# Fitting a nanobody to the helices of septicolysin

A helical surface that mixes positive and negative charges with small polar and hydrophobic patches poses an awkward chemical problem. A binder must strip water from whatever it covers, and each polar group it buries needs a partner in return. This tutorial follows a nanobody against such a site on septicolysin. All structures and binding effects described here come from prediction rather than measurement.

Target sequence: MQHQLTIQEAIFTLSNFNKQIDQLTYRFRSNFFGPVKVDGKPIAHDDKAKSNEEELVKYKQLITDTSALRHAIAKANNELIVENHSVTYQLEWVRQTRLLLTQLESLIQRQETRVETGVGVVEYSAYNETSIREDIDRLTKEVNKISSLIDQSNANSMISIDLLTEI

Starting nanobody: QVQLVESGGGLVQAGGSLRLSCTASGRTSSIYRMAWFRQAPGKEREFLATVKWSSGRTYYMDSVKGRFTISRDKGKNTVYLQMDSLKPEDTAVYYCTAKLDSEFGTSYWGQGTQVTVSS

Backbone model:
Amino acid sequence: MQHQLTIQEAIFTLSNFNKQIDQLTYRFRSNFFGPVKVDGKPIAHDDKAKSNEEELVKYKQLITDTSALRHAIAKANNELIVENHSVTYQLEWVRQTRLLLTQLESLIQRQETRVETGVGVVEYSAYNETSIREDIDRLTKEVNKISSLIDQSNANSMISIDLLTEI
Amino acid sequence: QVQLVESGGGLVQAGGSLRLSCTASGRTSSIYRMAWFRQAPGKEREFLATVKWSSGRTYYMDSVKGRFTISRDKGKNTVYLQMDSLKPEDTAVYYCTAKLDSEFGTSYWGQGTQVTVSS
């Protein structure tokens, strides 16, 4: 079935299909493995075998659909522009900048006092704390801006996709 | 998985005020930040303001800076949008969003609440 989706809707659909795969995987061990022979002789399991065939068809369809969704989203992220860069660029910038912010925030909260043999009482803190606090403020604002503009782009941008699973 | 329900929309005269609320339910302990967007008839969805859930730090687009205030109440899992000095061009459906875990997580959206500003 052909669909017209926003990127936001495609991301939600991918998440839902991944959840369906997780549910199938959870049932897999109990449904697909069990007794088939006793003393070398086959035993009846026809209802189980038919049900397993249907679940495998659904699983394979979900694999095709999640592959197509992930590809379509990645392609769109490379082509769409947010603040003079592709969405792909901005997603990585946001990711790396939030990692830095975590380190900077941890750094300015760290204060230690130690008694160092042969030295005395030594107080440890971040070097250039004022400059670090200014960077935290500036980068936090920019990350919030860029992340929200990516969400805006996802809500306004359309893709066409062919899916086997009903949405 | 998080569900979002917006409320507080309605009809207001130009120059008036409204306060929107959005309450999250489900896996709310994972909320990373929340935001407000709007969509006027025939226009694209527009980002307005966001708040980081842990710190309460905010960011506003220039179009609403000084007139709109975003805030949050962590205990109630609720984000607010105080809208003052409303203009007819603020007429739109207002949407609440939440992003979970990190910037790489899924953004969840509410169904929206209508705000109509009459001249």
């Amino acid at each position: 079935m052909q669909h017209q989706l926003t990127i936001q809707e495609a991301i939600f659909t991918l998440s839902n299909f991944n959840k369906q795969i997780d549910q199938l995987t959870y049932r897999f061990r109990s449904n697909f493995f069990g007794p088939v022979k006793v003393d070398g002789k086959p035993i009846a399991h026809d209802d189980k075998a038919k049900s397993n065939e249907e679940e495998l068809v659904k699983y394979k369809q979900l694999i095709t659909d999640t592959s197509a969704l992930r590809h379509a989203i990645a392609k769109a992220n490379n082509e769409l522009i947010v603040e003079n860069h592709s969405v792909t660029y901005q997603l990585e910038w946001v990711r790396q900048t939030r990692l830095l912010l975590t380190q900077l925030e941890s750094l300015i909260q760290r204060q230690e006092t130690r008694v160092e043999t042969g030295v005395g009482v030594v107080e440890y803190s971040a070097y250039n704390e004022t400059s670090i606090r200014e960077d935290i403020d500036r980068l936090t604002k920019e990350v919030n801006k860029i992340s929200s503009l990516i969400d805006q782009s996802n809500a306004n941008s359309m893709i066409s996709i062919d899916l086997l699973t009903e949405i | 998985q998080v569900q979002l329900v917006e409320s507080g929309g309605g009809l207001v005269q130009a120059g008036g005020s409204l306060r929107l609320s959005c309450t999250a339910s489900g896996r709310t302990s994972s909320i990373y930040r929340m935001a407000w967007f709007r969509q006027a008839p025939g226009k694209e969805r527009e980002f307005l303001a966001t708040v980081k859930w842990s710190s309460g730090r905010t960011y506003y687009m220039d179009s609403v800076k000084g007139r709109f205030t975003i805030s949050r109440d962590k205990g109630k899992n609720t984000v607010y949008l105080q809208m003052d000095s409303l203009k007819p061009e603020d007429t739109a459906v207002y949407y609440c969003t939440a992003k979970l875990d990190s910037e790489f997580g899924t953004s969840y959206w509410g169904q929206g609440t209508q705000v109509t500003v009459s001249s």

Residues are numbered sequentially along each chain, not by an antibody scheme. The nanobody meets the target with its framework and its three variable loops, CDR1 to CDR3. Each step makes one or two replacements in the reference, the best design so far, and is compared with it.

## F104A

Q: What happens when F104A removes an aromatic ring from CDR3?

A: Predicted affinity decreases, and the reference stays. The binder's Phe104 rests against target Arg95, whereas alanine makes no lasting contact. Binder Thr106 also leaves target Phe12, although binder Glu103 gains packing with target Val143. The ring probably covers the arginine in a way a methyl group cannot.

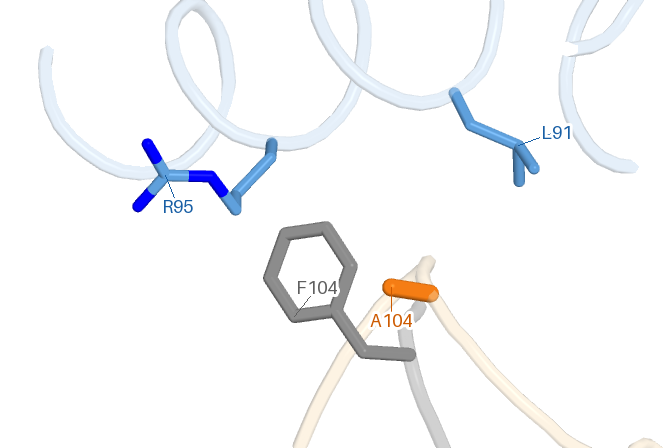
F104A beside target Leu91 and Arg95, with the old side chain gray, the new one orange and target residues blue. In every panel, a dashed line is a polar contact in that particular model; the text counts only contacts that most of the models share.

## R33D and E103H

Q: How does the nanobody fare with R33D in CDR1 and E103H in CDR3?

A: It is far less likely to bind, by the model, and both are dropped. In the reference, binder Arg33 forms a salt bridge with target Asp151, binder Glu103 forms one with target Arg98, and both hydrogen-bond to target Ser147. The variant cannot be placed reliably. Repulsion between the new aspartate and Asp151 is plausible, but the two effects cannot be separated.

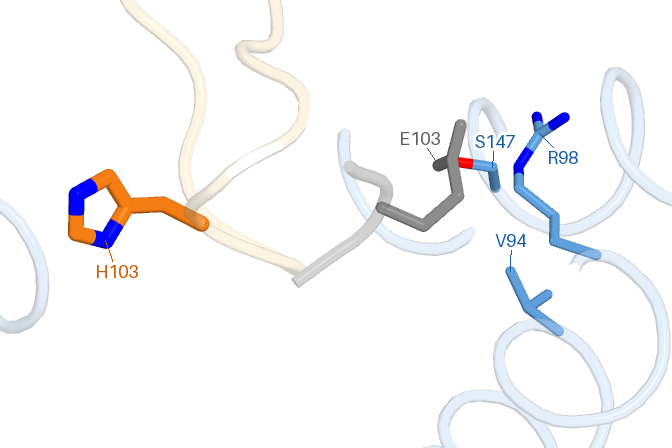
E103H overlaid on the earlier pose, with target Val94, Arg98 and Ser147.

## E103L and T106S

Q: What follows from pairing E103L with T106S in CDR3?

A: The pair greatly underperforms in silico and is set aside. Leucine cannot reproduce the polar bonds from binder Glu103 to target Arg98 and Ser147. Serine lacks the methyl group of binder Thr106, which lies against target Phe12. With no dependable pose for the variant, either change could be responsible.

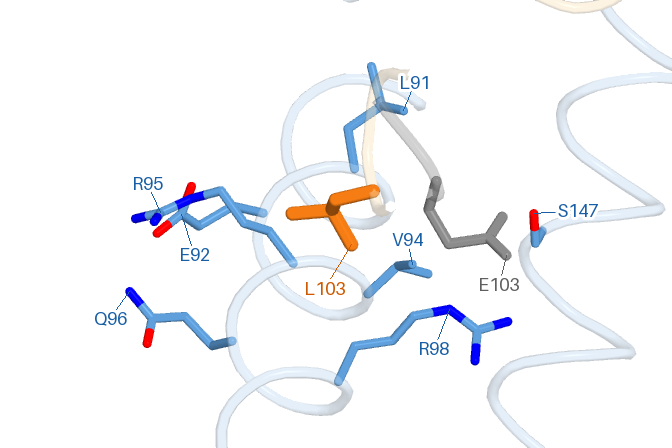
E103L overlaid on the earlier pose, near target Val94, Arg95, Arg98 and Ser147.

## T106Y

Q: What does a larger side chain do in T106Y?

A: It is expected to reduce affinity sharply, so threonine stays. An aromatic ring might seem a natural partner for target Phe12, which binder Thr106 touches, yet no convincing complex emerges. The space may suit only a compact residue, or the loop may depend on threonine's branched shape.

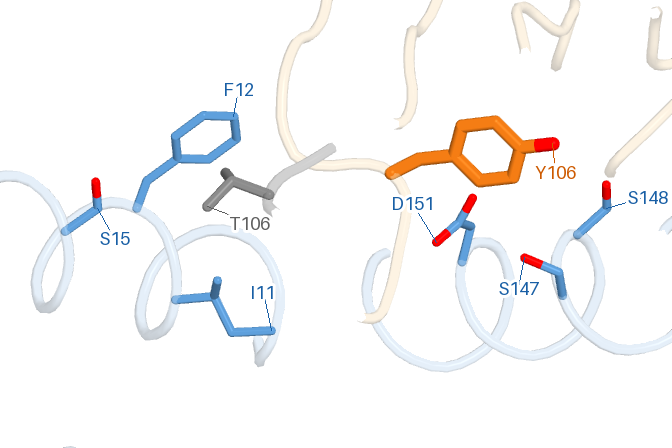
T106Y overlaid on the earlier pose, near target Ile11, Phe12, Ser15 and Asp151.

## Y108E

Q: How does Y108E, exchanging a CDR3 ring for an acid, affect the design?

A: The replacement is predicted to be damaging and is not kept. Binder Tyr108 lies against target Phe12, while glutamate finds no regular partner. Packing also disappears between binder Tyr32 and target Arg98, and between binder Thr106 and Phe12. A carboxylate is probably a poor match for this hydrophobic patch.

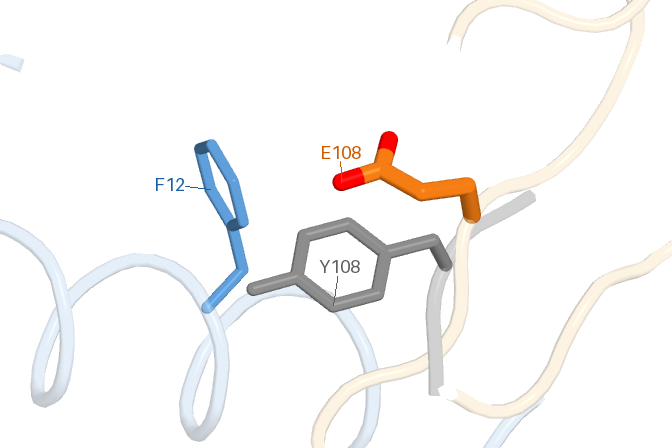
Y108E beside target Phe12.

## E103S

Q: What happens when E103S puts a small, neutral residue in CDR3?

A: Predicted affinity increases, and this becomes the reference. Binder Glu103 touches target Val94, bridges to target Arg98 and hydrogen-bonds to target Ser147, and serine keeps none of this. The contacts therefore do not explain the gain. Perhaps dehydrating and immobilizing the long glutamate costs more than its bonds repay.

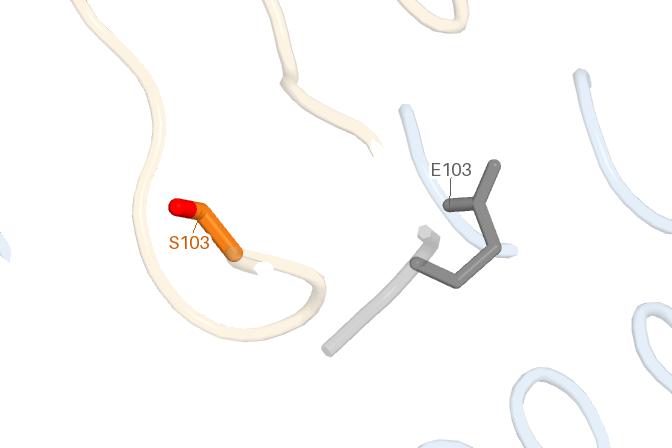
E103S, with the old binder overlaid on the variant's pose and no target residue near enough to draw.

## S55N

Q: Does S55N, one polar residue for another in CDR2, make a difference?

A: By the model, binding becomes much less likely, and serine is retained. Binder Ser55 only grazes target Thr140, and the variant has no trustworthy pose. So faint a contact explains little, though the larger amide might crowd the site or alter the loop.

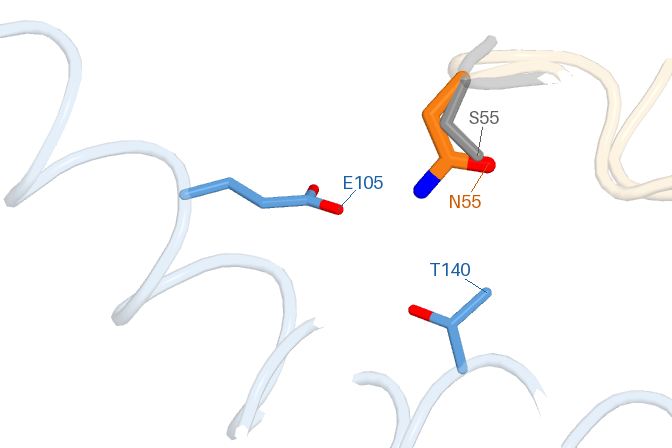
S55N overlaid on the earlier pose, with target Glu105 and Thr140.

## D101Y

Q: What is the effect of D101Y, which trades a CDR3 acid for a ring?

A: Predicted affinity falls steeply, leaving the reference unchanged. Binder Asp101 has no persistent target contact at this stage, and the variant's placement is uncertain, so no lost bond accounts for the result. Aspartate may shape the loop or complement the charge of nearby target Arg98.

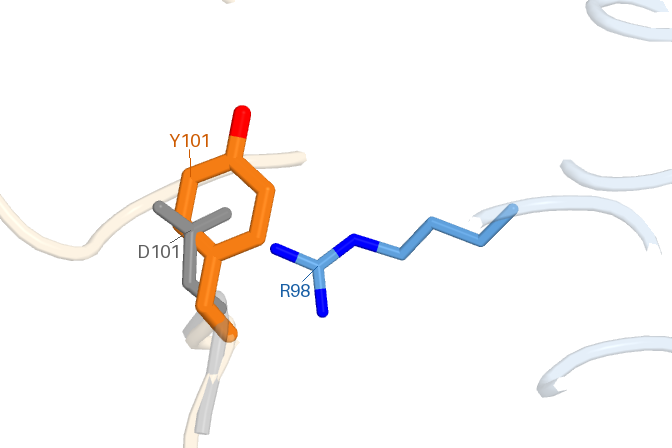
D101Y overlaid on the earlier pose, with target Arg98.

## F104Y and T106W

Q: How does CDR3 respond to F104Y together with T106W?

A: The combination is predicted to be severely damaging and is discarded. In the current reference, binder Phe104 leans on target Arg98 and binder Thr106 on target Ile11. The variant finds no clear binding arrangement. Its result echoes T106Y and fits a size limit at position 106, although the new hydroxyl at 104 could also contribute.

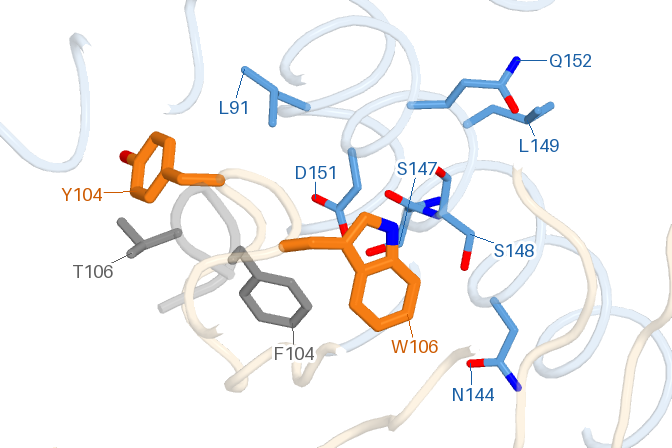
F104Y and T106W overlaid on the earlier pose, near target Leu91, Ser147, Ser148 and Asp151.

## Y59L

Q: What comes of Y59L, an aromatic-to-aliphatic replacement in CDR2?

A: It underperforms by a wide margin in silico, so tyrosine remains. Binder Tyr59 sits against target Lys145, whereas the leucine variant cannot be positioned with confidence. A flat ring can lie along lysine's hydrocarbon stem while offering a polar tip, a combination that leucine probably cannot mimic.

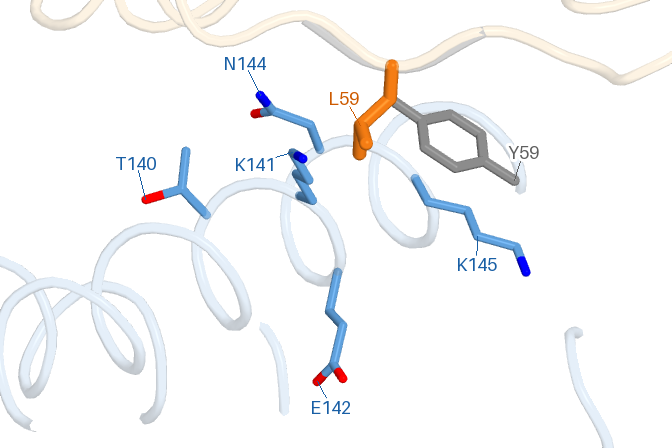
Y59L overlaid on the earlier pose, near target Lys141, Asn144 and Lys145.

## S102I

Q: What does S102I do by adding hydrophobic bulk to CDR3?

A: A large reduction in affinity is expected, and the replacement is dropped. Neither serine nor isoleucine at binder position 102 touches the target consistently, so the contacts offer no explanation. A greasy, branched side chain may be unfavorably exposed here, or may restrict the loop.

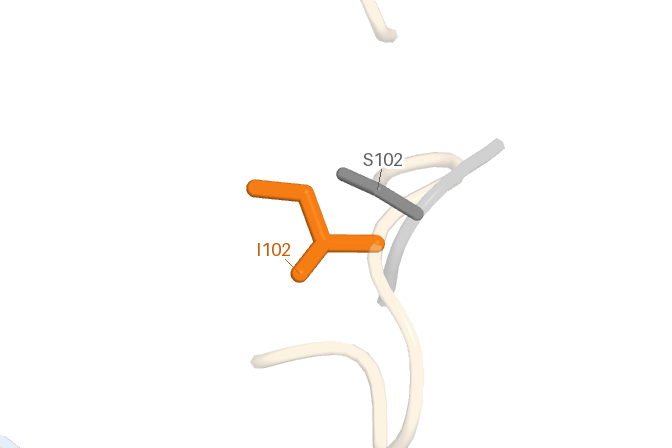
S102I, with no target residue near enough to draw.

## S55D

Q: What happens when S55D introduces a negative charge into CDR2?

A: Predicted affinity decreases greatly, and the reference stands. Binder Ser55 merely brushes target Thr140, and the aspartate variant yields no reliable complex. Repulsion from target Glu105 is conceivable, but neutral asparagine also fares poorly, making size or loop geometry the more consistent inference.

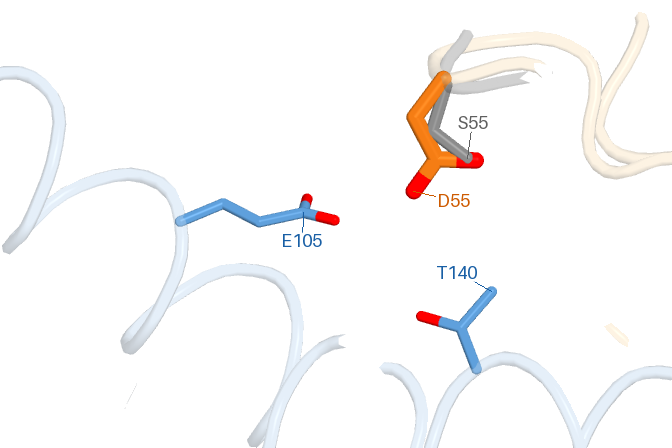
S55D overlaid on the earlier pose, with target Glu105 and Thr140.

## S102E

Q: What happens when S102E introduces a negative charge into CDR3?

A: The replacement is expected to enhance affinity and joins E103S in the reference. Binder Glu102 makes no stable target contact itself, but binder Leu100 and Ser103 gain backbone hydrogen bonds to target Arg98. Meanwhile, binder Arg33 loses its hydrogen bond to target Ser147, and binder Trp109 leaves target Ala155. Unlike isoleucine, glutamate is comfortable in water, and it may favor a loop shape that presents backbone oxygens to the arginine.

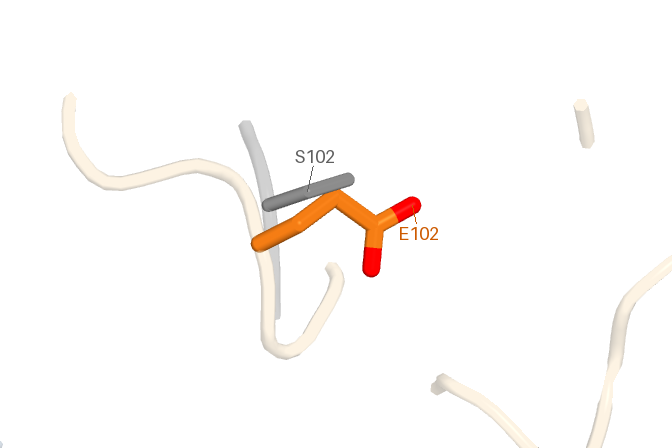
S102E, with no target residue near enough to draw.

## R57I and S103D

Q: How do R57I in CDR2 and S103D in CDR3 perform together?

A: They outperform the reference in silico, and both are carried forward. Binder Ile57 gives up arginine's salt bridge to target Asp137, keeps the packing with target Thr140 and adds target Lys141. Binder Asp103 retains the backbone hydrogen bond to target Arg98, while binder Arg33 loses a hydrogen bond to target Ser148. Isoleucine may suit the nonpolar parts of threonine and lysine, and aspartate may attract Arg98 without glutamate's length. Neither replacement can be credited alone.

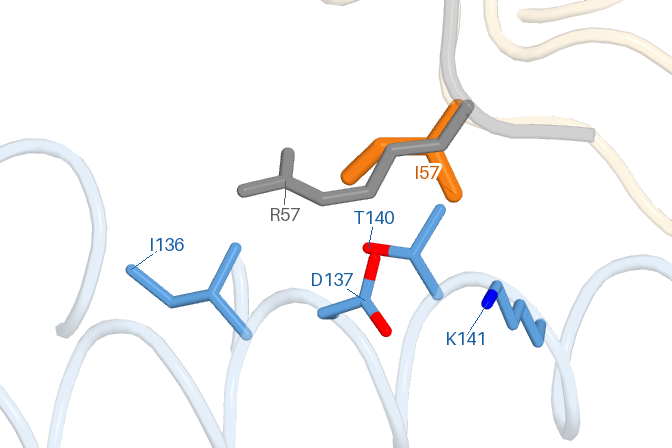
R57I beside target Ile136, Asp137, Thr140 and Lys141.

## T58R

Q: What does a long, positive side chain do in T58R?

A: It is predicted to be tolerated, with essentially no change, and the reference keeps threonine. Both residues at binder position 58 only skim target Lys141. This CDR2 side chain probably has room toward the solvent, even though its neighbors on either side engage the target.

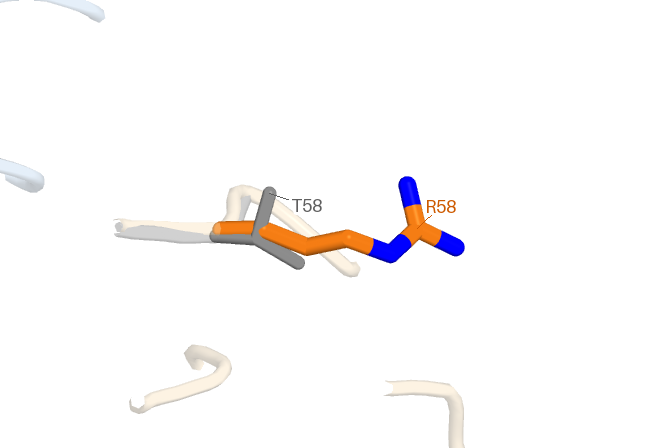
T58R, with no target residue near enough to draw.

## R33M and K99L

Q: What results when R33M and K99L exchange two positive residues for hydrophobic ones?

A: The model makes binding far less likely, and neither is adopted. Binder Arg33 and Lys99 both form salt bridges with target Asp151. In this reference, Arg33 also rests on target Asn144 and again hydrogen-bonds to target Ser147. The variant has no credible pose, plausibly because it would cover Asp151 without balancing its charge. Each replacement's share is unknown.

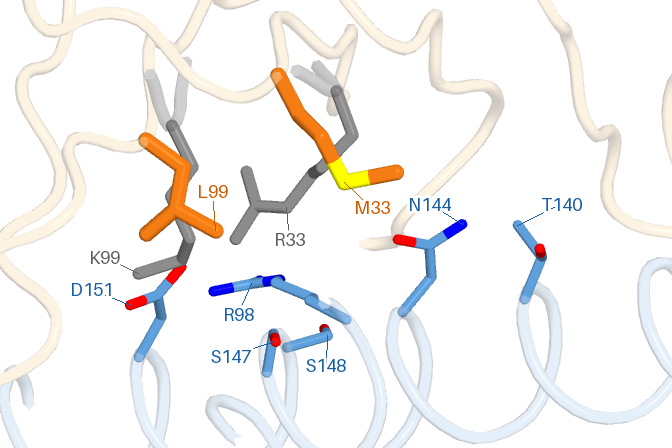
R33M and K99L near target Asn144, Ser147, Ser148 and Asp151.

## A35H

Q: How does A35H, placing a ring in CDR1, affect the design?

A: Predicted affinity drops sharply, so alanine stays. Binder Ala35 just reaches target Ser148, and the histidine variant cannot be placed with any assurance. A faint contact need not mean spare room, and histidine may crowd the polar interactions around target Asp151.

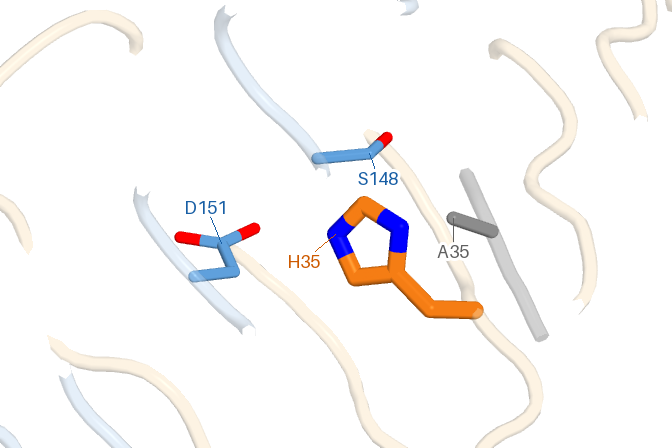
A35H beside target Ser148 and Asp151.

## The design with R57I, S102E and E103D

The overall best design carries R57I, S102E and E103D, the last reached by way of serine. Its predicted affinity is far greater than that of the starting nanobody, and its interface is modelled with confidence.

Final sequence: QVQLVESGGGLVQAGGSLRLSCTASGRTSSIYRMAWFRQAPGKEREFLATVKWSSGITYYMDSVKGRFTISRDKGKNTVYLQMDSLKPEDTAVYYCTAKLDEDFGTSYWGQGTQVTVSS

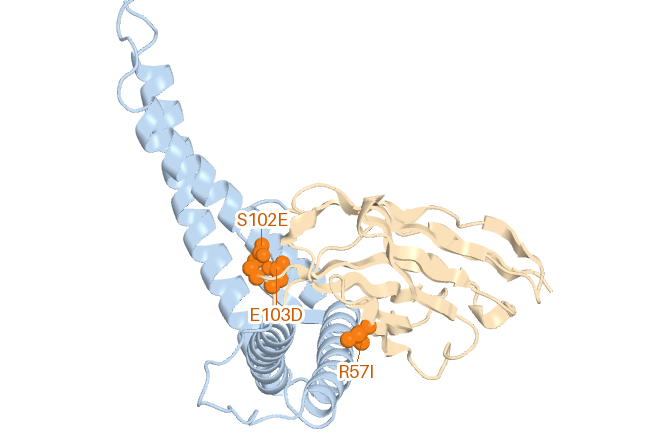
The final complex, with the target pale blue, the binder pale orange and side chains that differ from the start as orange spheres.

## What this target wants from a binder

The predictions favor positive side chains at binder positions 33 and 99, facing target Asp151, which also hydrogen-bonds to binder Ser107. Around target Arg98, they favor an acidic stretch at binder positions 101 to 103, with Leu100, Asp101 and Asp103 bonding through the backbone.

Aromatic residues are preferred at binder position 104, against target Arg95 and Arg98, and at 59, against target Lys141 and Lys145. Isoleucine fits at binder position 57, though its benefit is seen only alongside Asp103. The binder's framework residues Phe37 and Phe47 cover the target helix around Ser148 and Gln152, but no step tests them.

The predictions argue against enlarging binder Ala35, Ser55 or Thr106, putting isoleucine at 102, trading Tyr108 for an acid, or removing both positive partners of target Asp151. They also favor care at positions that hardly meet the target, where a single replacement can greatly reduce predicted affinity.